A binder at this site on adenine phosphoribosyltransferase from Roseiflexus castenholzii faces mixed chemistry: a proline-rich hydrophobic loop lies near charged side chains and exposed backbone groups, which are costly to bury without partners. The binder here is a nanobody (VHH). No design was made or assayed, and all structures and binding effects are predictions.

Target sequence: MTINLTDLIRNVPDFPVPGIQFKDITPLLQHGAAFKQVIDTLAARYEGRSLDAVVGVESRGFIFSAPLAYRLGIGLVPIRKPGKLPWETFAVEYDLEYGSNKLEMHRDALDPGARVVVIDDVLATGGTVAAACQLVETAGAVVEEVACLIELTLLKGRERLANYSFFSMLQY

Starting nanobody: QVQLQESGGGLVQPGGSLRLSCAASGDIYDFDYMGWYRQSPGKQRELVATIDWDGVIYHVYSVKGRFTISRENAKNAWYLQMNSLKPEDTGVYYCHAVDDDFEESWGQGTQVTVSS

Predicted structure:
């Protein structure tokens, strides 16, 4: 039996600032069967692919990447905003339409040739996830696929991931 | 405690341009939302523009097409480019940030005056 996940994602207008349509996933997280369904779907997709690690993007992305890594029996590699990781990092600086941003991953997190899945909670413009993929490749590892819970299709982030296999569970 | 410092305000003629800058003190790199508010004389403070971590921009309708917000996260800085300024844009402009715990920080404000 499949639970309708969209019923468990609350749209909170003007949070945290005016004009934002915040996708609140806490009703989904609180619903044990729904949360299990999300993880089981991802695990079923990735079992048998010989993955070496799950790469998780902070911070809400960790909520999904950590249980997936546990379920697959492989390690979790965090990607974080600058200054959050406590050891030597690779960093990537990437362009936004109106500015720039930066992400980091530990230099010792992945061996060359490692095969990974990159997990985030929401795909918006795709810049964050594309930068996460660059960090993986800087380490000499291979991105098997990128996956997210929510794709905000009007922002066309999938186009920025055109060189990668991409999966989204929900499209808005 | 993070301190936000505005710069770039001043007096400008109608149709002119100004660029506001905001810099955050300290080594905190966790602002998910960065923005600008303004307060015109006799009115409440209102949002002008916000930019999120992914670079998605939210402008109030009255400035759309004239003002552009951008962010430079490596410097803890964000900017408001104001073009085609009108007298009704006159006010005190405040920079604003929201971190990943939804805690807000505000600047002290910089005056923008659009007058002949």
């Amino acid at each position: 039996m499949t639970i309708n996940l969209t019923d468990l994602i609350r749209n909170v207008p003007d949070f945290p600032v005016p004009g934002i349509q915040f996708k609140d996933i806490t009703p989904l997280l609180q619903h044990g069967a729904a949360f299990k369904q999300v993880i089981d779907t991802l695990a079923a997709r990735y079992e048998g692919r010989s993955l070496d690690a799950v790469v998780g993007v902070e911070s809400r992305g960790f909520i999904f990447s950590a249980p997936l890594a546990y379920r697959l029996g492989i390690g979790l590699v965090p990607i974080r905003k600058p200054g959050k990781l406590p050891w030597e990092t690779f960093a990537v600086e990437y362009d936004l339409e109106y500015g720039s941003n930066k992400l980091e991953m530990h230099r010792d997190a992945l061996d060359p040739g490692a095969r990974v899945v990159v997990i985030d909670d929401v795909l918006a413009t795709g810049g964050t996830v594309a930068a996460a993929c660059q960090l993986v490749e800087t380490a000499g590892a291979v991105v098997e696929e990128v996956a997210c819970l929510i794709e905000l299709t009007l922002l066309k982030g999938r186009e920025r991931l055109a060189n990668y296999s991409f999966f989204s569970m929900l499209q808005y | 405690q993070v301190q936000l410092q505005e710069s770039g305000g001043g007096l400008v003629q109608p149709g002119g341009s100004l660029r506001l800058s905001c810099a955050a003190s300290g080594d905190i790199y966790d602002f998910d939302y960065m923005g600008w508010y303004r307060q015109s004389p006799g009115k409440q403070r209102e949002l002008v523009a916000t930019i999120d971590w992914d670079g998605v921009i939210y402008h109030v309708y009255s400035v759309k097409g004239r003002f552009t917000i951008s962010r430079e996260n490596a410097k803890n800085a964000w900017y408001l480019q104001m073009n085609s300024l009108k007298p009704e844009d006159t006010g005190v402009y405040y920079c604003h940030a929201v971190d990943d715990d939804f805690e807000e920080s505000w600047g002290q404000g910089t005056q923008v005056t659009v007058s002949s």

Numbering is sequential along each chain and follows no antibody scheme. All substitutions are in the binder, and target residues are identified as such.

## Mutant 1

The p.Tyr33Arg + p.His96Pro variant is predicted to lose much of the starting design's affinity. Tyr33 in CDR1 lies against target Pro16 and Ile20, while His96 in CDR3 grazes target Val17. The mutant cannot be placed reliably. Either a charge beside this hydrophobic loop or a backbone-constraining proline could be responsible.

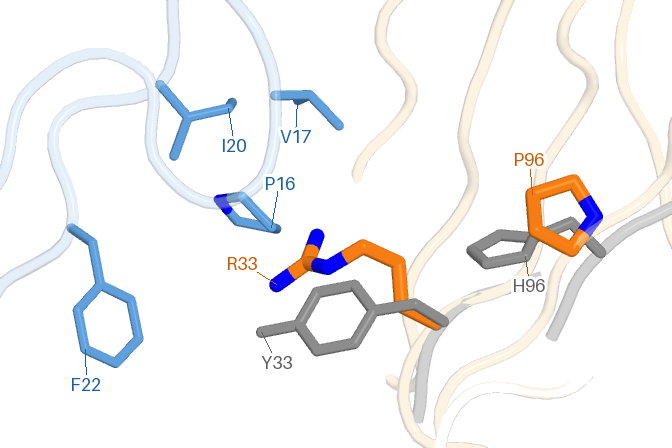
p.Tyr33Arg + p.His96Pro, with old side chains gray, new ones orange, and target Pro16, Val17, Ile20 and Phe22 blue. In every panel, a dashed line is a polar contact in that particular model; the discussion ignores those that don't recur across predictions.

## Mutant 2

Tighter binding is computed for p.Ile51Asn + p.Asp54Tyr, and this CDR2 mutant becomes the current lead. Asp54 hydrogen-bonds to target Thr128, whereas Tyr54 rests on target Val122 and Ala124. Position 51 gives up a marginal contact with target Tyr98. Added nonpolar burial is a plausible cause, although the substitutions are not separated and other contacts also shift.

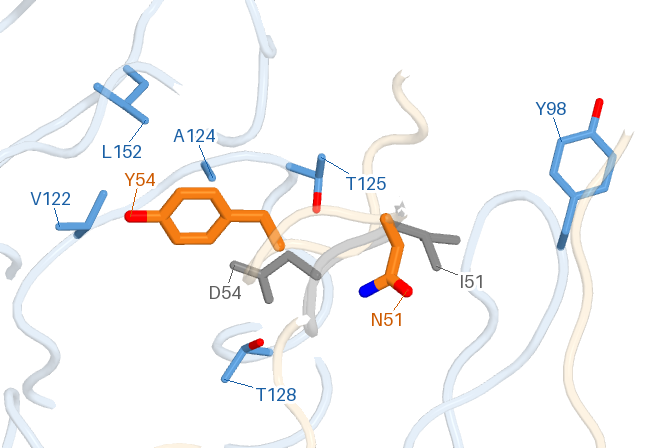
p.Ile51Asn + p.Asp54Tyr with target Tyr98, Val122, Ala124 and Thr128.

## Mutant 3

Judged against the current lead, p.Tyr33Phe + p.Ile57Lys confers greatly diminished predicted binding. Tyr33 covers target Pro16, Val17 and Ile20, and Ile57 in CDR2 meets target Glu97 and Tyr98. Without a dependable model of the mutant complex, contacts cannot show whether the missing hydroxyl or the new lysine matters more.

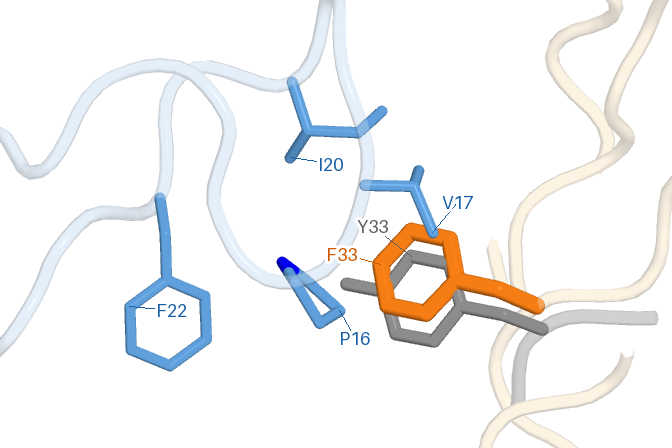
p.Tyr33Phe with target Pro16, Val17, Ile20 and Phe22.

## Mutant 4

The p.His96Gln + p.Phe102Tyr variant is expected to lose considerable affinity. Both CDR3 positions keep their partners: 96 skims target Val17, and 102 lies against target Phe15, Pro16 and Phe22. Binder Asp100, however, loses its salt bridge to target Lys81. A hydroxyl among nonpolar groups may also be costly, but its effect is not isolated.

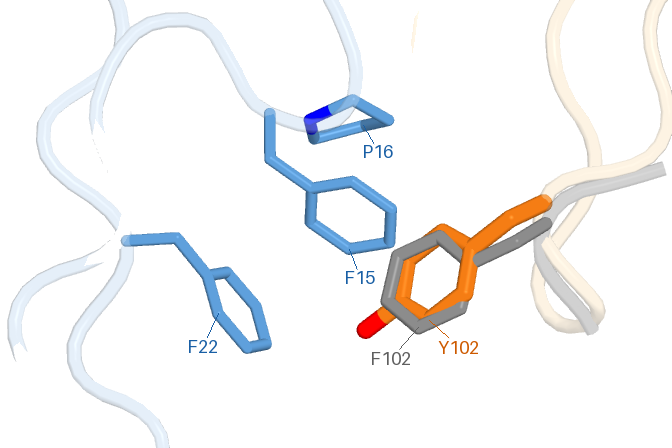
p.Phe102Tyr with target Phe15, Pro16 and Phe22.

## Mutant 5

Computation gives tighter binding for p.Tyr33Leu, which is carried forward. Tyrosine spans target Pro16, Val17 and Ile20, while leucine keeps only the proline contact. Elsewhere, binder Tyr37 reaches target Val17, Asp52 meets target Ile20, and Trp53 hydrogen-bonds to the backbone of target Phe15. The smaller side chain may let its neighbours settle against the loop.

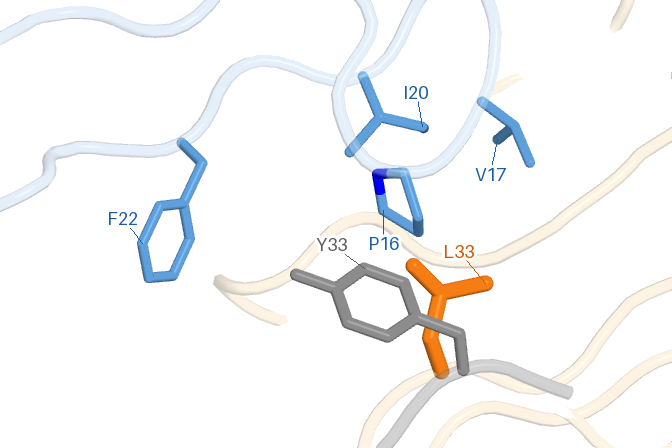
p.Tyr33Leu with target Pro16, Val17, Ile20 and Phe22.

## Mutant 6

Relative to the current lead, p.Trp53Met sharply reduces modelled binding. Trp53 in CDR2, initially beside target Lys81, Pro82 and Asn101, by now sits among target Phe15, Pro16, Ile20 and Phe22. Methionine offers neither the broad ring nor its hydrogen-bond donor, which probably explains why no convincing complex emerges.

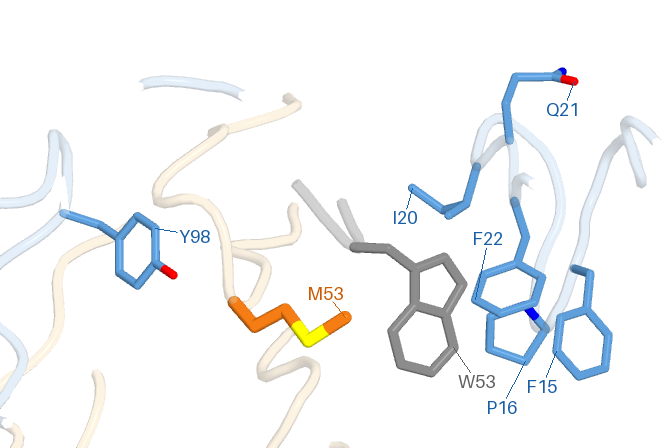
p.Trp53Met overlaid on the current lead's pose, with target Phe15, Pro16, Ile20 and Phe22.

## Mutant 7

The p.Tyr29Asn variant is predicted to suffer a large loss of affinity. Tyr29 in CDR1 rests against target Pro82, Asn101 and Lys102, whereas the mutant's placement is uncertain. Aromatic rings stack well on proline, and asparagine is presumably too short and polar to cover this surface.

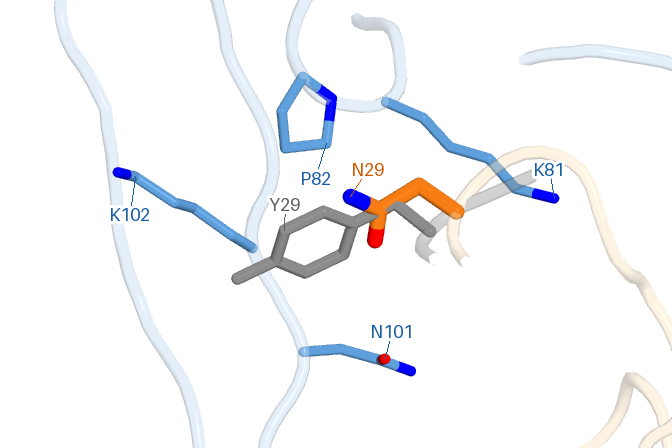
p.Tyr29Asn with target Lys81, Pro82, Asn101 and Lys102.

## Mutant 8

Weaker binding is computed for p.Asp32Asn + p.Ile57Phe. In CDR1, the salt bridge from Asp32 to target Lys81 becomes a hydrogen bond from a neutral amide. Ile57 fits against target Glu97 and Tyr98, but Phe57 only brushes the glutamate. Lost charge pairing and poorer packing may both contribute.

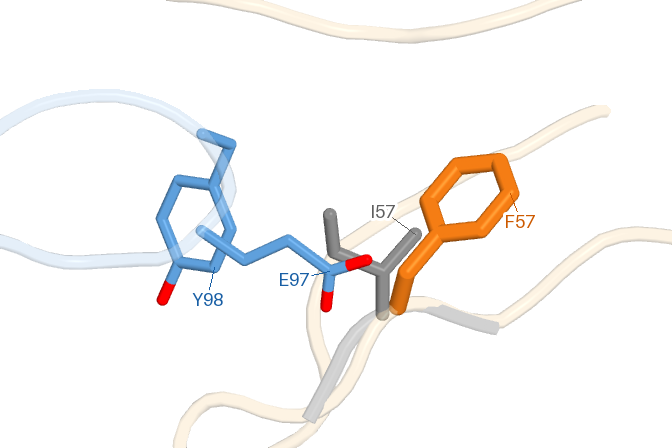
p.Ile57Phe with target Glu97 and Tyr98.

## Mutant 9

Compared with the current lead, p.Asp27Trp + p.Tyr54Leu confers far poorer predicted binding. Asp27 in CDR1 scarcely reaches target Pro82. Tyr54 contacts target Lys23, Val122, Ala124 and Leu152 and hydrogen-bonds to that lysine's backbone, which a leucine side chain cannot do. The mutant has no reliable bound arrangement, and the bulky Trp27 may share the blame.

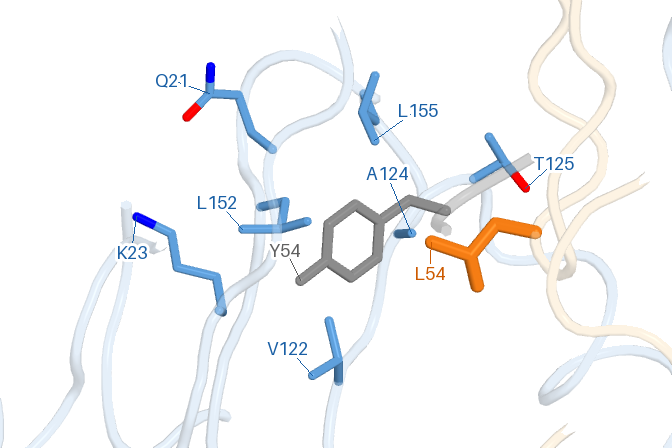
p.Tyr54Leu overlaid on the current lead's pose, with target Lys23, Val122, Ala124 and Leu152.

## Mutant 10

The p.Tyr29Trp + p.Tyr58Ser variant is expected to lose affinity. Trp29 retains target Pro82, Asn101 and Lys102 as partners, but shortening position 58 in CDR2 removes its contact with target Gly19. Framework Arg71 and Asn73 also lose hydrogen bonds to target Ser100, suggesting a disturbance beyond the substituted positions.

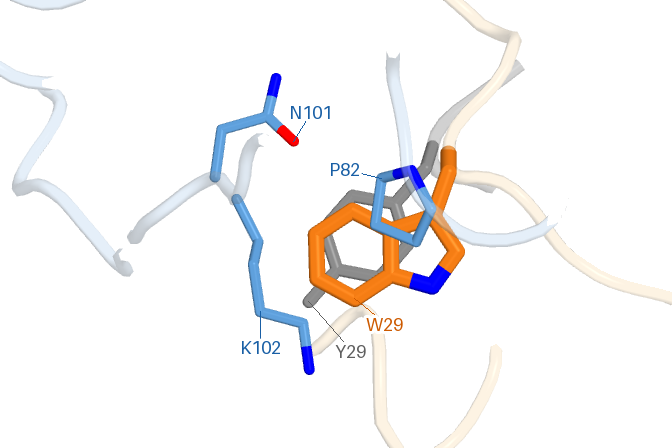
p.Tyr29Trp with target Pro82, Asn101 and Lys102.

## Mutant 11

Computation gives much weaker binding for p.Phe102Leu. Phe102 nestles against target Phe15 and Phe22, whereas leucine makes no lasting contact. Binder Asn51 also loses a hydrogen bond to target Tyr98. Hydrophobicity alone appears insufficient here, and the ring's reach and flat shape probably matter.

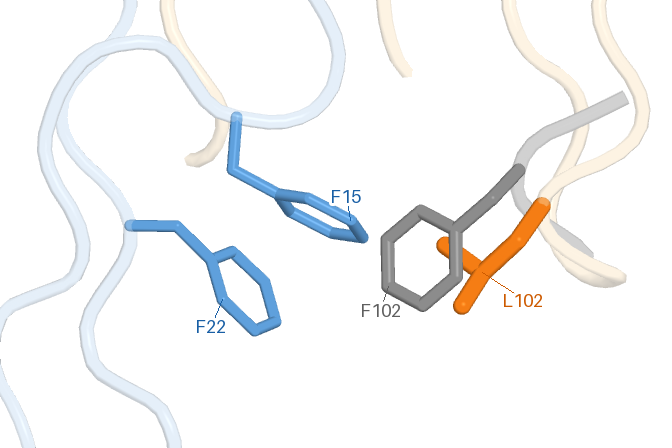
p.Phe102Leu with target Phe15 and Phe22.

## Mutant 12

Judged against the current lead, p.Gly55Lys + p.Glu104Lys confers improved predicted binding, and both substitutions are kept. The original residues hardly engage the target. Lys55 in CDR2 now lies against target Leu96, and Lys104 in CDR3 against target Pro16 and Val17, presumably through their methylene chains. Binder Asp100 gains a salt bridge to target Lys84. Neither lysine can be credited alone.

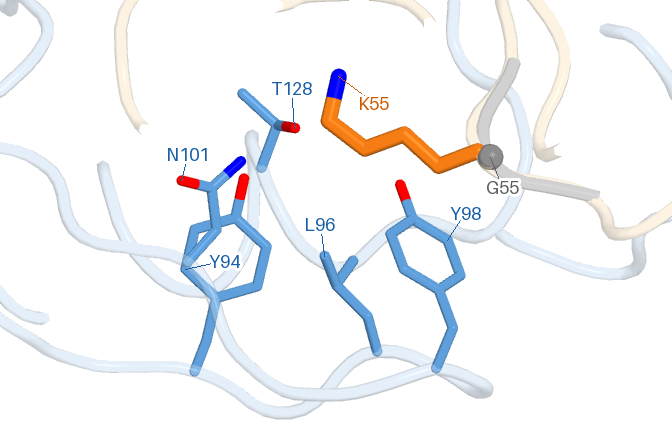
p.Gly55Lys with target Tyr94, Leu96 and Tyr98.

## Mutant 13

The p.Asp52Leu + p.Asp100Val variant is predicted to have far lower affinity. Asp52 in CDR2 touches target Ile20, and Asp100 in CDR3 pairs with target Lys81 and Lys84 despite the nearby negative charge of target Glu58. Valine cannot form those salt bridges, a likely cost, although the mutant complex is poorly defined and Leu52 may contribute.

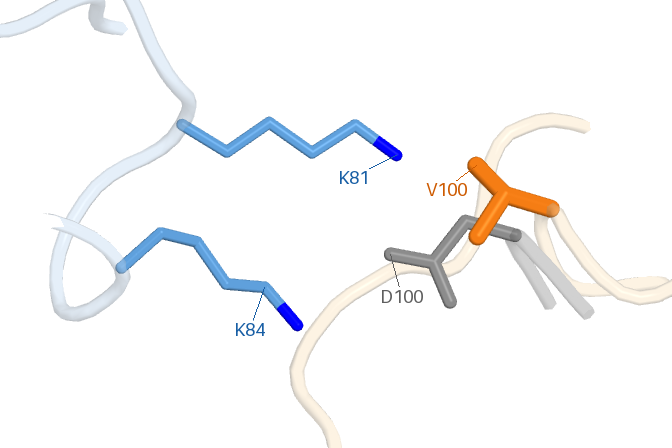
p.Asp100Val overlaid on the current lead's pose, with target Lys81 and Lys84.

## Mutant 14

Far weaker binding is computed for p.Asn51Ile + p.Tyr54Met. In the current lead, Asn51 contacts and hydrogen-bonds to target Tyr98, while Tyr54 combines nonpolar packing with its bond to the backbone of target Lys23. Neither new side chain can donate a hydrogen bond, which may be why no trustworthy pose results.

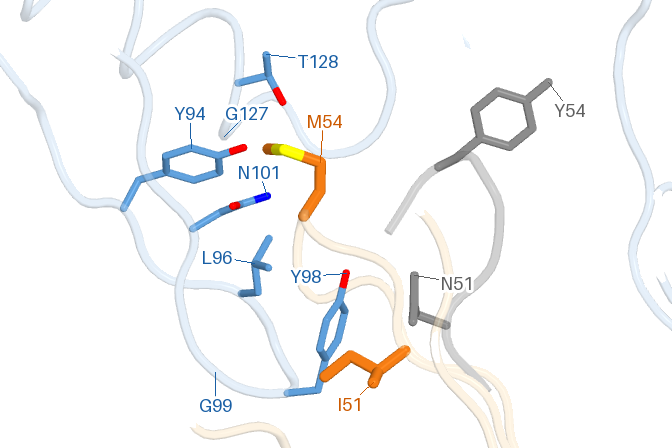
p.Asn51Ile + p.Tyr54Met overlaid on the current lead's pose, with target Tyr94, Leu96, Tyr98 and Thr128.

## Mutant 15

Relative to the current lead, p.Leu33Val greatly diminishes modelled binding. Leu33 at this stage contacts target Ile20, whereas valine meets target Pro16 and Val17. New contacts appear elsewhere, but binder Tyr37 and Thr50 part from target Val17 and Ile20, respectively, and Trp53 loses its bond to the backbone of target Phe15. The shorter, beta-branched residue seems to seat the loop differently.

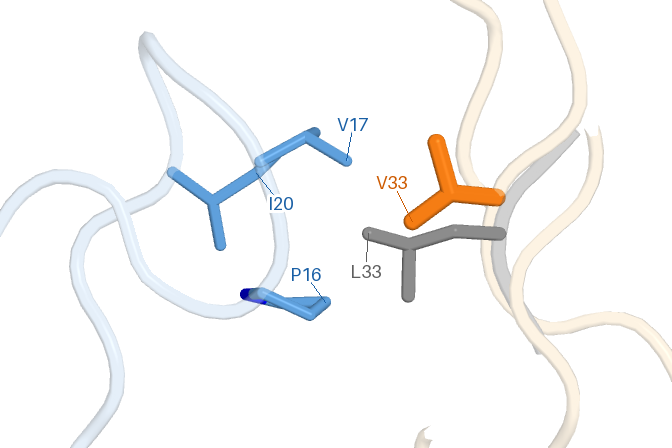
p.Leu33Val with target Pro16, Val17 and Ile20.

## Mutant 16

The p.Asp32Glu + p.Tyr58Gly variant is expected to lose affinity. Glu32 preserves the salt bridge to target Lys81, and Gly58 forfeits only a glancing contact with target Ile20, so the direct contacts explain little. The cost may be indirect, since binder Thr50 no longer rests on target Ile20, nor Trp53 on target Phe15.

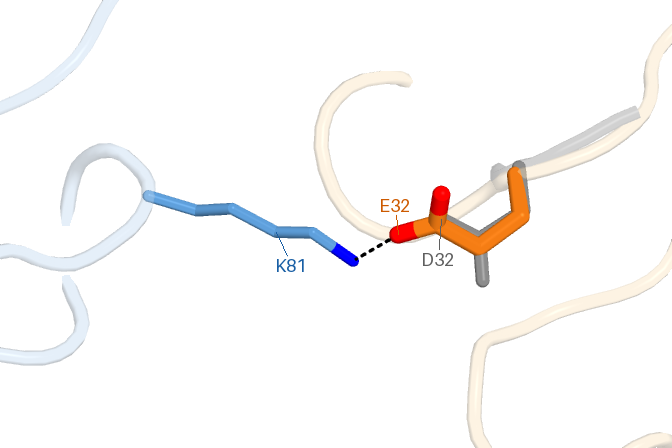
p.Asp32Glu with target Lys81.

## Mutant 17

Computation gives much weaker binding for p.Tyr29Phe + p.Phe102Gln. Phe29 keeps the tyrosine's packing partners and adds a backbone hydrogen bond to target Lys81. Gln102 merely skims target Phe15 and Pro16, abandoning close packing with target Phe15 and Phe22. By analogy with p.Phe102Leu, position 102 is the likelier cause.

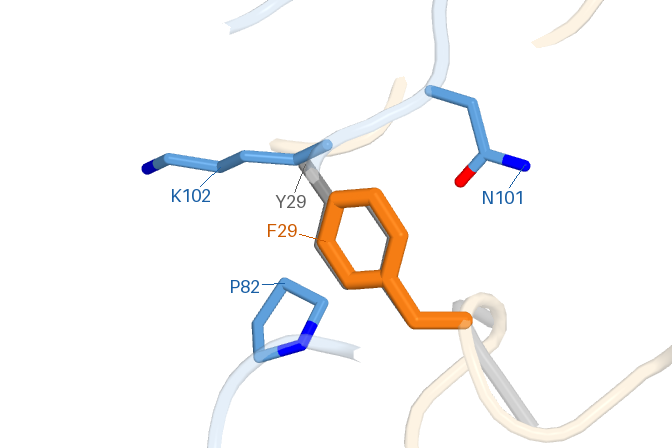
p.Tyr29Phe with target Pro82, Asn101 and Lys102.

## Final design and site preferences

The best design is mutant 12, which carries p.Tyr33Leu + p.Ile51Asn + p.Asp54Tyr + p.Gly55Lys + p.Glu104Lys. It is predicted to bind far better than the starting nanobody, with a confidently modelled interface.

Final nanobody: QVQLQESGGGLVQPGGSLRLSCAASGDIYDFDLMGWYRQSPGKQRELVATNDWYKVIYHVYSVKGRFTISRENAKNAWYLQMNSLKPEDTGVYYCHAVDDDFEKSWGQGTQVTVSS

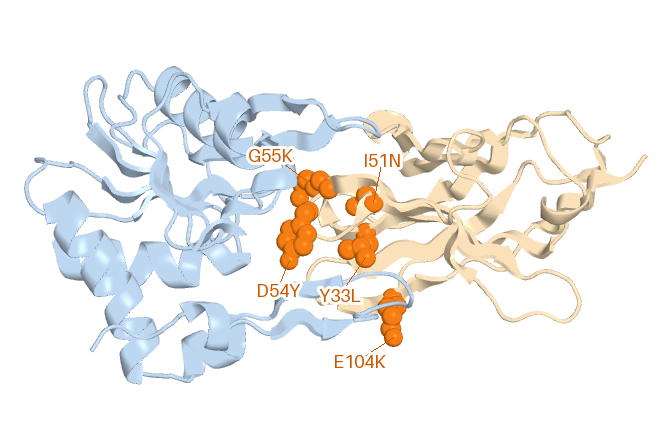
The final complex, with the target pale blue, the binder pale orange, and side chains that differ from the start as orange spheres.

At the hydrophobic segment from target Phe15 to Phe22, the predictions favor aromatic Trp53 and Phe102, with leucine rather than tyrosine or valine at binder position 33. They also favor Tyr29 against target Pro82. Single substitutions support each of these preferences.

Paired substitutions suggest, less firmly, aspartates at binder positions 32 and 100 for target Lys81 and Lys84, Asn51 and Ile57 beside target Tyr98, and lysines at 55 and 104 along nonpolar surfaces. Tyr54 supplies both a ring for target Val122, Ala124 and Leu152 and a hydrogen bond to the target backbone. Framework Arg71 and Asn73, never varied, add hydrogen bonds along target residues 98 to 101.

The predictions disfavor replacing the aromatic anchors with aliphatic or small polar residues. Mutants that neutralize the salt-bridging aspartates or truncate Tyr58 also fare worse, though always alongside a second substitution.